The target is a lipocalin-like domain-containing protein from Hyphomicrobiales.

Target sequence: MKSIRVVVALAAGLLSTAAAHAGGVPDLTGTWKLADQAFAASRVGSGNKYFGTLPKPAFGTPDQAFVYTIDKQDGRAFYGTATGPNGKSEVEVGVVRFDNNTFLMSSDSGTVQGRILGKKKIEICWTDALPSWNAVSCGLYKKVK

Starting antibody Fv, with heavy chain (HC) and light chain (LC) each numbered sequentially: VH: EVKLLESGPGLVAPSESLSITCTISGFSLTSNHVSWIRQPPGKGLEWLGVIWSDGDTDFNSLFKSRLSITRDNSKSQVFLEMDSLQTDDTAMYYCAKEEELIPFAYWGQGTSVTVSS VL: EIVMTQSPKFMSTSIGDRVNITCKATQNVLSFVTWYQQKPGQSPQALIFLASKRNTGVPARFTGSGSGTDFTLTINNVKSEDLADYFCLQEQPNTETFGSGTKLEIK

The two are predicted to dock like this:
């Protein structure tokens, strides 16, 4: 009932970012470099492998050069790595959500709620919630490769 | 060091086509994005379009029907083509390179194009 | 399509003054705004990127602020070499839009 008319009406709508052409699933493969970040943490334990010890509660952006590299995508599912400025990395697995505009990722260091802003721009909001600490970051990323 | 140099025809008759070449050095077109921007005399800047490192293109919607951007990676050249020129297409035409987080971090010196009979 | 409304169009100021130039976007552009300076007879040069980050070599008297739809370039302690046109740029997902420009003159 709504497949043809909704797709035509939604050429700018539900799949609507400049990255979503022809109604297909957005392609997130590539290398994404952190452009801007907002950060907050409550530090009870030692943090994680990227941030170390912070006063609690803490605001402000650590001077970190995070990179996400999405290596492979099969339909909505994808995987890659997150690499911190200290060279440490971890596997990220993720899915593009059914709105074709948001995505999720998971790793050893927490979860991500992502938003596709355009062909070469995404937002990654990372959360880590453990008994020993809580942290949240939203970063704006630009595709560089 | 990064350099961009525009080369164009100078004078073009109305209704004809414009072809401008951007010759680059100090970087690779397969690893960088190149944009075209113009500036009419005494006026502001207008972004025309971009060729991305993967060869994909995007254009300002106001000019999209008249524009083509292509490249020759082996010659380190990017080409702007614009059809159906009118006198209000008279402008300085620039190519520019993005530095990862800074759009148009490096600019050529520009080439002047006058559309006149 | 996003429109960047830049003001003022023209400003005459004295050495040592503080100048504010503003840009308003018709839609939320997050922090994807860059400020350019174009001196007479020259190509534009990037001053501020991501709304508030200074490009290499740009004096500290140039600052940028704002997010979302409202952005400001501030020039503190204006100097004679600041005579230029100033432009904002937004980076919407796949397209770029410049503000109309501000011509800064020094009395």
């Amino acid at each position: 009932m709504k497949s043809i008319r909704v797709v035509v009406a939604l050429a700018a709508g539900l799949l609507s970012t400049a990255a979503a052409h022809a109604g297909g699933v957005p392609d997130l493969t590539g290398t994404w470099k952190l452009a801007d970040q907002a950060f907050a943490a409550s530090r009870v334990g030692s943090g994680n492998k990227y941030f170390g010890t912070l006063p609690k509660p803490a605001f402000g952006t650590p001077d970190q050069a995070f990179v996400y590299t999405i290596d492979k995508q099969d339909g909505r599912a994808f995987y890659g790595t997150a690499t911190g400025p200290n060279g440490k990395s971890e596997v990220e697995v993720g899915v593009v959500r059914f709105d074709n505009n948001t995505f999720l990722m998971s790793s050893d260091s927490g979860t991500v709620q992502g938003r596709i802003l355009g062909k070469k721009k995404i937002e990654i909001c990372w959360t880590d919630a453990l008994p020993s600490w809580n942290a949240v970051s939203c970063g704006l990323y630009k595709k560089v490769k | 060091e990064v350099k961009l140099l525009e080369s164009g025809p100078g004078l073009v008759a109305p209704s004809e086509s414009l072809s401008i070449t951007c010759t680059i050095s100090g970087f690779s077109l397969t690893s960088n994005h190149v944009s075209w921007i113009r500036q009419p005399p005494g006026k502001g800047l207008e972004w025309l379009g971009v060729i991305w490192s993967d060869g994909d293109t995007d254009f300002n919607s106001l000019f999209k029907s008249r524009l083509s951007i292509t490249r020759d990676n082996s010659k380190s050249q990017v080409f702007l083509e614009m059809d159906s020129l009118q006198t209000d297409d008279t402008a300085m035409y620039y190519c520019a390179k993005e530095e990862e987080l800074i759009p148009f971090a490096y600019w050529g010196q520009g080439t002047s194009v006058t559309v006149s009979s | 399509e996003i429109v960047m409304t830049q003001s003022p169009k023209f400003m005459s100021t004295s050495i040592g003054d503080r100048v504010n130039i503003t840009c308003k976007a018709t839609q939320n552009v997050l922090s994807f705004v860059t400020w350019y300076q174009q001196k007479p007879g020259q190509s534009p040069q990037a001053l501020i990127f991501l709304a508030s980050k200074r490009n290499t070599g740009v004096p500290a008297r140039f600052t940028g602020s704002g997010s979302g739809t409202d952005f400001t370039l501030t020039i503190n302690n204006v100097k004679s070499e600041d005579l230029a046109d100033y432009f904002c740029l937004q980076e919407q997902p796949n397209t770029e839009t410049f503000g109309s420009g501000t011509k800064l003159e020094i009395k």

All structures and effects described here are computed from models of the binding interface, and none has been measured.

## Round 1: HC W52I, LC E91D

In the starting design, HC W52 of CDR-H2 rests against target K120. LC E91 of CDR-L3 lies along target K121 and forms salt bridges with that lysine and with target K142.

Together, the edits are predicted to weaken binding, so the starting sequence remains the working design. The variant cannot be placed reliably on the target, which leaves its contacts unknown. Isoleucine lacks the broad ring that can support a lysine side chain, and aspartate keeps the charge of glutamate but has less reach. Either loss could matter.

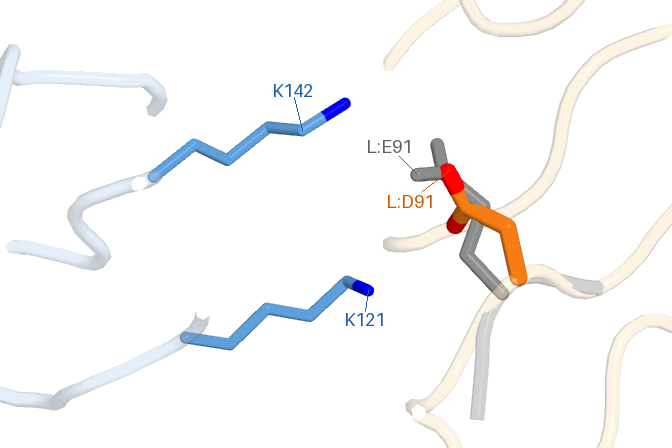
LC E91D near target K121 and K142, overlaid on the earlier pose, with the old side chain gray, the new one orange and target residues blue. Each close-up shows one of several predicted models, with close polar atoms joined by dashes; the text follows the consensus of the predictions, so the two can differ.

## Round 2: LC F32Q, LC E91K

LC F32 of CDR-L1 nestles against target K121, L140 and K142. It shares the lysines with LC E91, which pairs with their charged tips.

The predicted effect is negative, and no dependable pose emerges. Glutamine gives up an aromatic surface suited to leucine and to the hydrocarbon stems of lysines. The E91K edit also brings positive charge to an already positive patch, so repulsion is a plausible contributor.

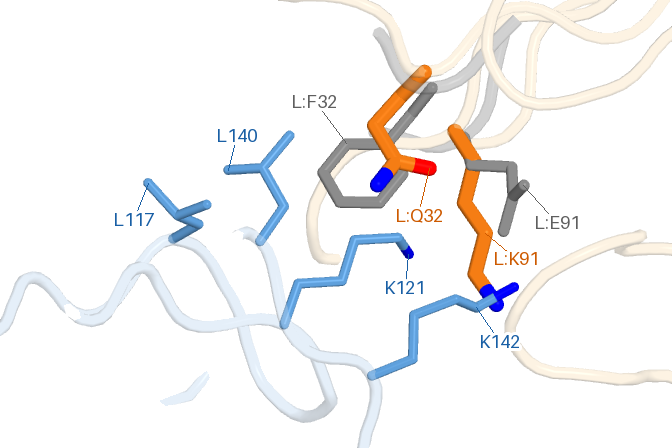
LC F32Q and E91K overlaid on the earlier pose, with target L117, K121, L140 and K142.

## Round 3: LC L30P, LC S31P

These CDR-L1 neighbors do different jobs: LC L30 makes hydrophobic contact with target L140, while LC S31 hydrogen-bonds to target D36.

Predicted binding weakens, and the model leaves the variant's position uncertain. Proline has neither a hydroxyl nor a backbone NH to donate a hydrogen bond. Consecutive prolines also restrict the backbone and may distort the loop that presents LC F32.

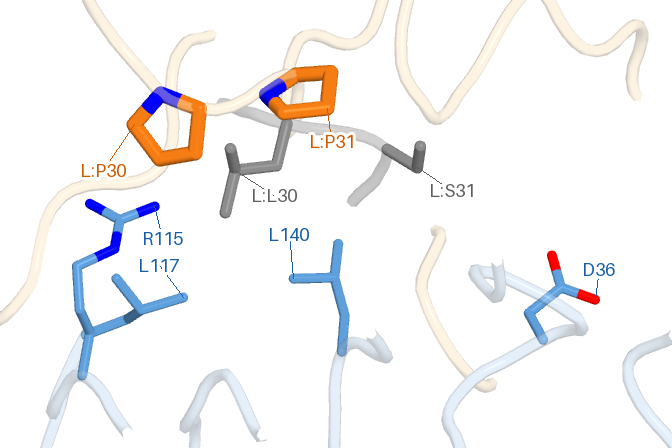
LC L30P and S31P with target D36, R115, L117 and L140.

## Round 4: HC D54Y, HC D58W, LC L30W, LC Q92D

In CDR-H2, HC D54 forms a salt bridge with target K120, and HC D58 does the same with target K119. LC L30 sits against target L140, and LC Q92 only grazes target K121.

This combination is predicted to weaken binding. There is no trustworthy pose to inspect, but replacing the HC aspartates with aromatics removes charge partners for the target's lysine loop. The added bulk may also be hard to accommodate. No single edit can be blamed.

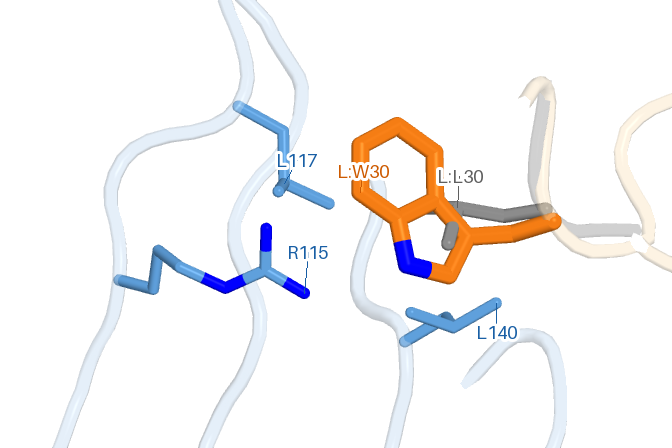
LC L30W overlaid on the earlier pose beside target R115, L117 and L140.

## Round 5: HC D54R, LC L30Y, LC L50K, LC E91P

HC D54 pairs with target K120, and LC E91 with target K121 and K142. The leucines make nonpolar contacts, LC L30 with target L140 and LC L50 of CDR-L2 with target A35.

Here the predicted effect is negative, and the binding geometry is unresolved. The variant loses acids and gains bases while facing a lysine-rich surface, which probably spoils the charge match. A shift that broad could mask whatever L30Y does alone.

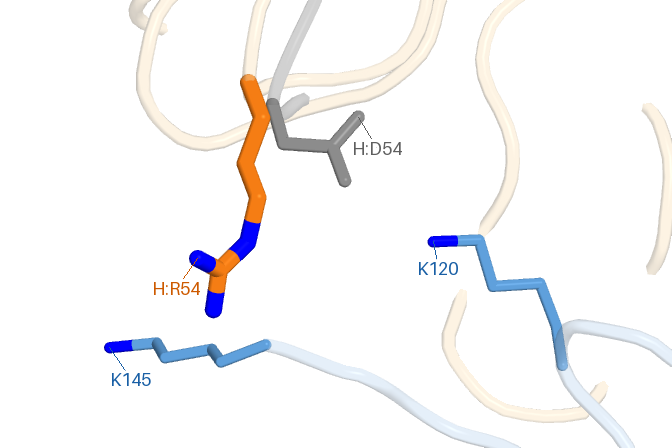
HC D54R overlaid on the earlier pose near target K120 and K145.

## Round 6: LC P93L, LC N94G

In CDR-L3, LC P93 lightly brushes target L117 and K121. LC N94 lies against target K119 and hydrogen-bonds to its backbone.

The pair is expected to weaken binding, and the working design is still the starting one. The model offers no convincing placement. Glycine removes the side chain that meets target K119, and leucine may change the shape of the turn or crowd it.

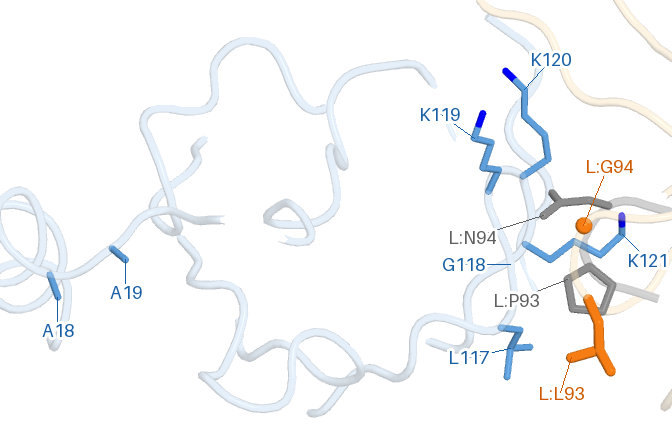
LC P93L and N94G with target L117, G118, K119, K120 and K121 among the residues drawn.

## Round 7: LC Q92S, LC N94D

LC Q92 has only marginal contact with target K121, whereas LC N94 meets both the body and the backbone of target K119.

These edits are predicted to strengthen binding, and both enter the working design. LC D94 keeps the hydrogen bond to the K119 backbone and now fits against target G118 as well. LC S92 makes no lasting contact. Aspartate is nearly the shape of asparagine, and its negative charge probably suits the surrounding lysines, although no new salt bridge appears. The serine's share of the gain is unknown.

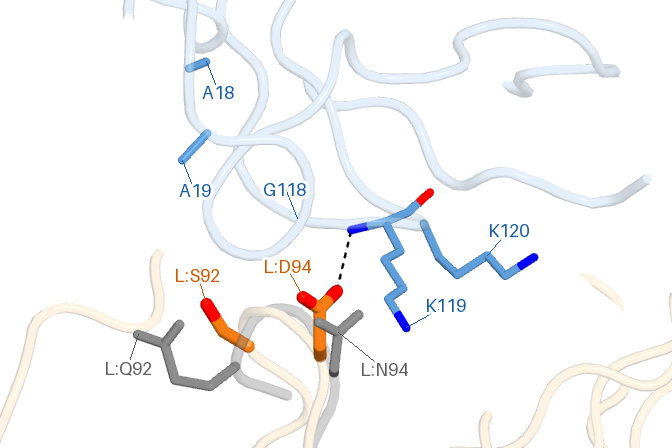
LC N94D and Q92S with target G118, K119 and K120 among the residues drawn.

## Round 8: HC D58I, LC K53W, LC E91W, LC D94W

HC D58 forms a salt bridge with target K119, and LC K53 hydrogen-bonds to the backbone of target A35. LC E91 engages target K121 and K142, including a backbone hydrogen bond with K121. LC D94 sits against target G118 and K119.

Predicted binding falls sharply, with no reliable pose, and the round 7 design stays. Every edit trades a charged residue for a hydrophobic one. The likely cost is lost polar pairing, compounded by large indole rings where slimmer side chains fit.

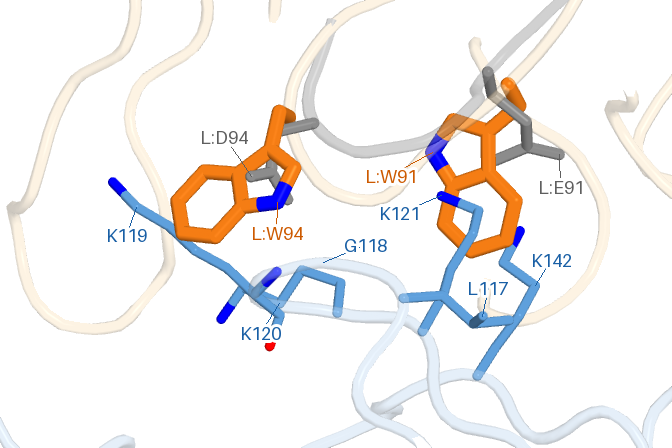
LC D94W and E91W overlaid on the earlier pose, with target L117 through K121 and K142.

## Round 9: HC F104M, LC P93G

HC F104 of CDR-H3 has no consistent contact with the target. LC P93 skims target L117, G118 and K121.

The predicted effect is positive, and both edits are carried forward. LC G93 makes a backbone hydrogen bond with target K121, while HC M104 remains out of contact. Glycine may let the loop adopt a shape that proline forbids, though an indirect contribution from methionine is possible. The gain comes despite the loss of a salt bridge between HC E98 and target K142.

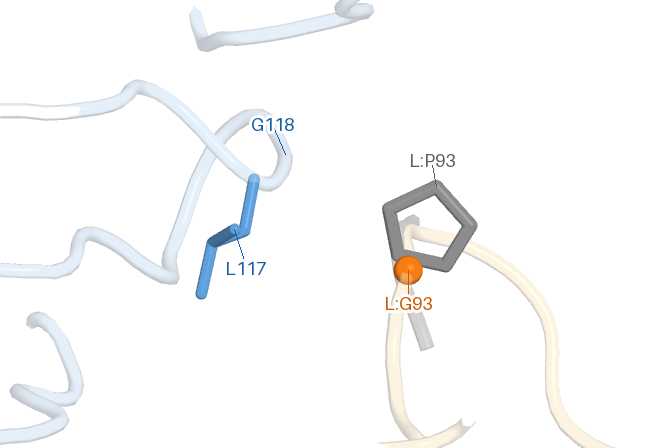
LC P93G beside target L117 and G118.

## Round 10: LC E91D, LC G93P

LC E91 lies along target K121 and spans the charges of K121 and K142. Both it and LC G93 make backbone hydrogen bonds with K121.

The model predicts weaker binding, so the round 9 design stands. LC D91 retains its hydrogen bond and salt bridge with target K121, but loses the close packing there and the bridge to K142. The restored proline gives up glycine's hydrogen bond and just brushes target L117. Aspartate seems too short to serve both lysines, which also fits round 1, though E91D is not tested alone in either round.

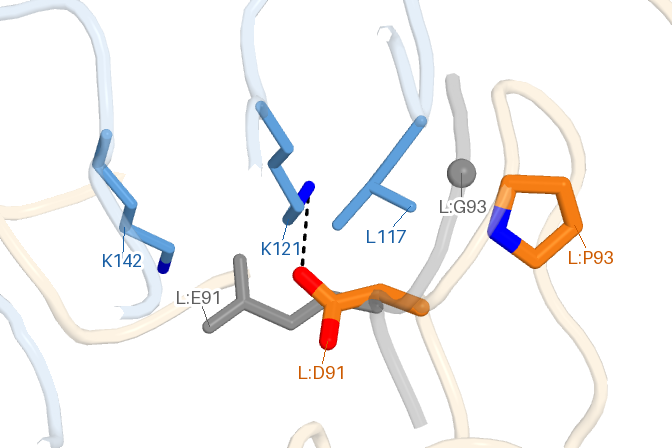
LC E91D and G93P with target L117, K121 and K142.

## Round 11: HC D54G, LC F32Y

HC D54 is the salt-bridge partner of target K120. The ring of LC F32 contacts target K121, L140 and K142.

Binding is predicted to weaken, and neither edit is kept. HC G54 no longer engages the target, while LC Y32 touches the same residues as phenylalanine. Nearby, LC L30 loses a contact with target L117 that it has in the working design. The missing salt bridge is the simplest explanation, but the tyrosine hydroxyl could also disturb local packing.

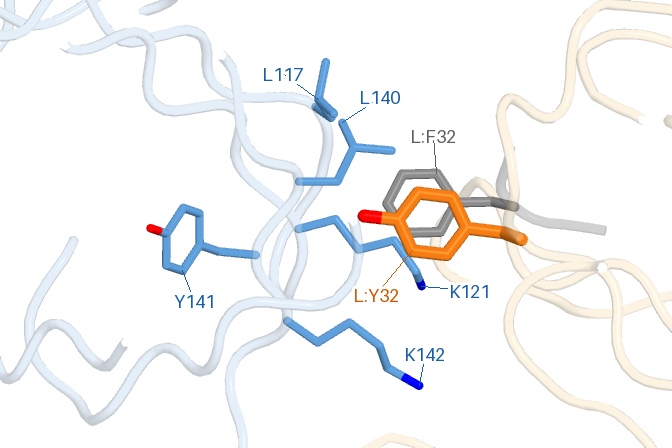
LC F32Y with target L117, K121, L140, Y141 and K142.

## Round 12: HC E98D, LC L30Y, LC V33L, LC K53R

Neither HC E98 nor LC V33 holds a steady target contact in the working design. LC L30 rests on target L117 and L140, and LC K53 is only at the fringe of target A35 and Q64.

This set is predicted to strengthen binding and becomes the working design. LC R53 hydrogen-bonds to the backbone of target A35 and forms a salt bridge with target D36. LC Y30 covers the same leucines as its predecessor, and HC D98 and LC L33 stay out of contact. Elsewhere, HC L101 loses its packing and backbone hydrogen bond with target K142.

Arginine's guanidinium group can donate hydrogen bonds in several directions, making it a plausible source of the gain, although the edits are not separated. L30Y is evidently tolerated here, which suggests that its companions caused the trouble in round 5.

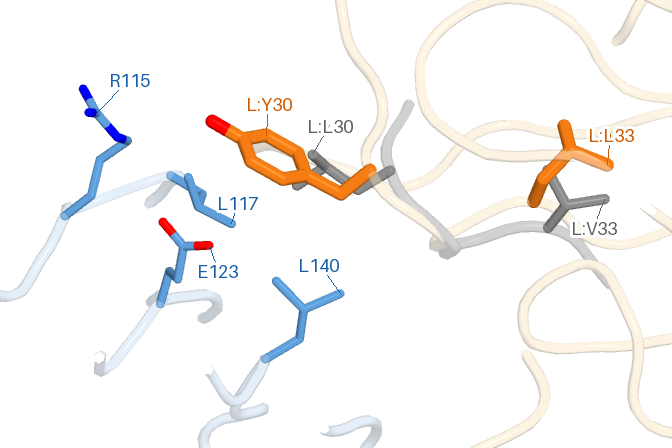
LC L30Y and V33L with target R115, L117, E123 and L140.

## Round 13: LC F32V, LC R53N

LC F32 sits against target K121, L140 and K142, while LC R53 holds the target's A35 backbone and D36 side chain.

The predicted effect is strongly negative, and the edits are dropped. No credible pose is found. Valine is hydrophobic but probably too small to replace the ring, and the short, neutral asparagine cannot form a salt bridge with D36.

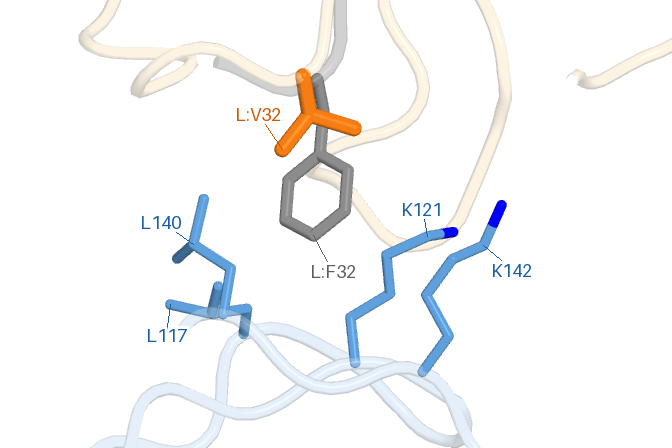
LC F32V overlaid on the earlier pose, with target L117, K121, L140 and K142.

## Round 14: HC T57G, LC F32Y

HC T57 of CDR-H2 makes only glancing contact with target K119. LC F32 occupies its place against target K121, L140 and K142.

Predicted binding is essentially unchanged, and the working design is retained. HC G57 remains peripheral, and LC Y32 preserves the ring's contacts. Tyrosine thus appears acceptable, pointing to HC D54G as the likelier liability in round 11, though the background and partner edit differ.

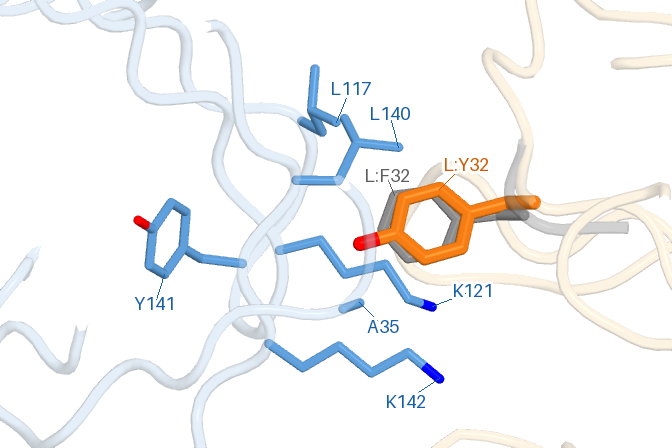
LC F32Y with target A35, L117, K121, L140, Y141 and K142.

## The resulting design

The best design overall comes from round 12: VH: EVKLLESGPGLVAPSESLSITCTISGFSLTSNHVSWIRQPPGKGLEWLGVIWSDGDTDFNSLFKSRLSITRDNSKSQVFLEMDSLQTDDTAMYYCAKDEELIPMAYWGQGTSVTVSS VL: EIVMTQSPKFMSTSIGDRVNITCKATQNVYSFLTWYQQKPGQSPQALIFLASRRNTGVPARFTGSGSGTDFTLTINNVKSEDLADYFCLQESGDTETFGSGTKLEIK

It carries HC E98D and F104M, with LC L30Y, V33L, K53R, Q92S, P93G and N94D. It is predicted to bind far better than the start, with moderate confidence in the modelled interface.

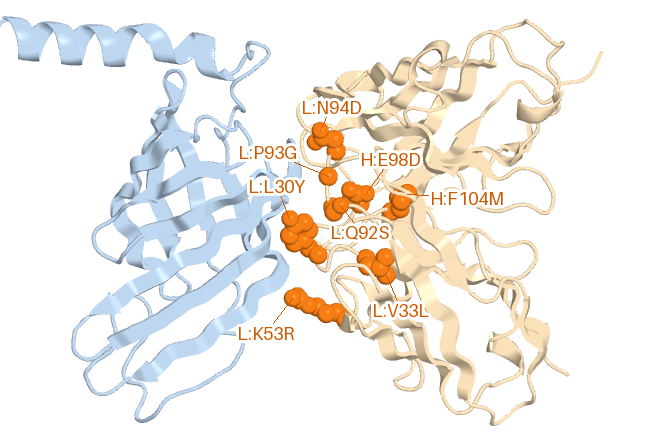
The final complex, with the target pale blue, the binder pale orange and side chains that differ from the start as orange spheres.

## What this target wants

Above all, the predictions favor acids facing the target's lysines. HC D54 pairs with target K120, HC D56 and D58 with K119, and HC E100 with K33, although D56 and E100 are never varied. LC 91 appears to need the length of glutamate to reach both target K121 and K142. Beside it, the favored loop has a flexible glycine at LC 93 and an aspartate at LC 94, against target G118 and K119.

Nonpolar contacts complete the fit. The models favor an aromatic ring at LC 32, accept leucine or tyrosine at LC 30 over target L117 and L140, and retain HC W52 against target K120. HC L101 and LC L50 cover target A35. Positive charge has a specific place at LC 53, where arginine joins LC S31 in engaging target D36.

The predictions argue against replacing the lysine-facing acids with basic or uncharged residues, shrinking the aromatic contacts, or putting prolines at LC 30 and 31. Because every round combines edits, these preferences are firmer as a pattern than for any single position.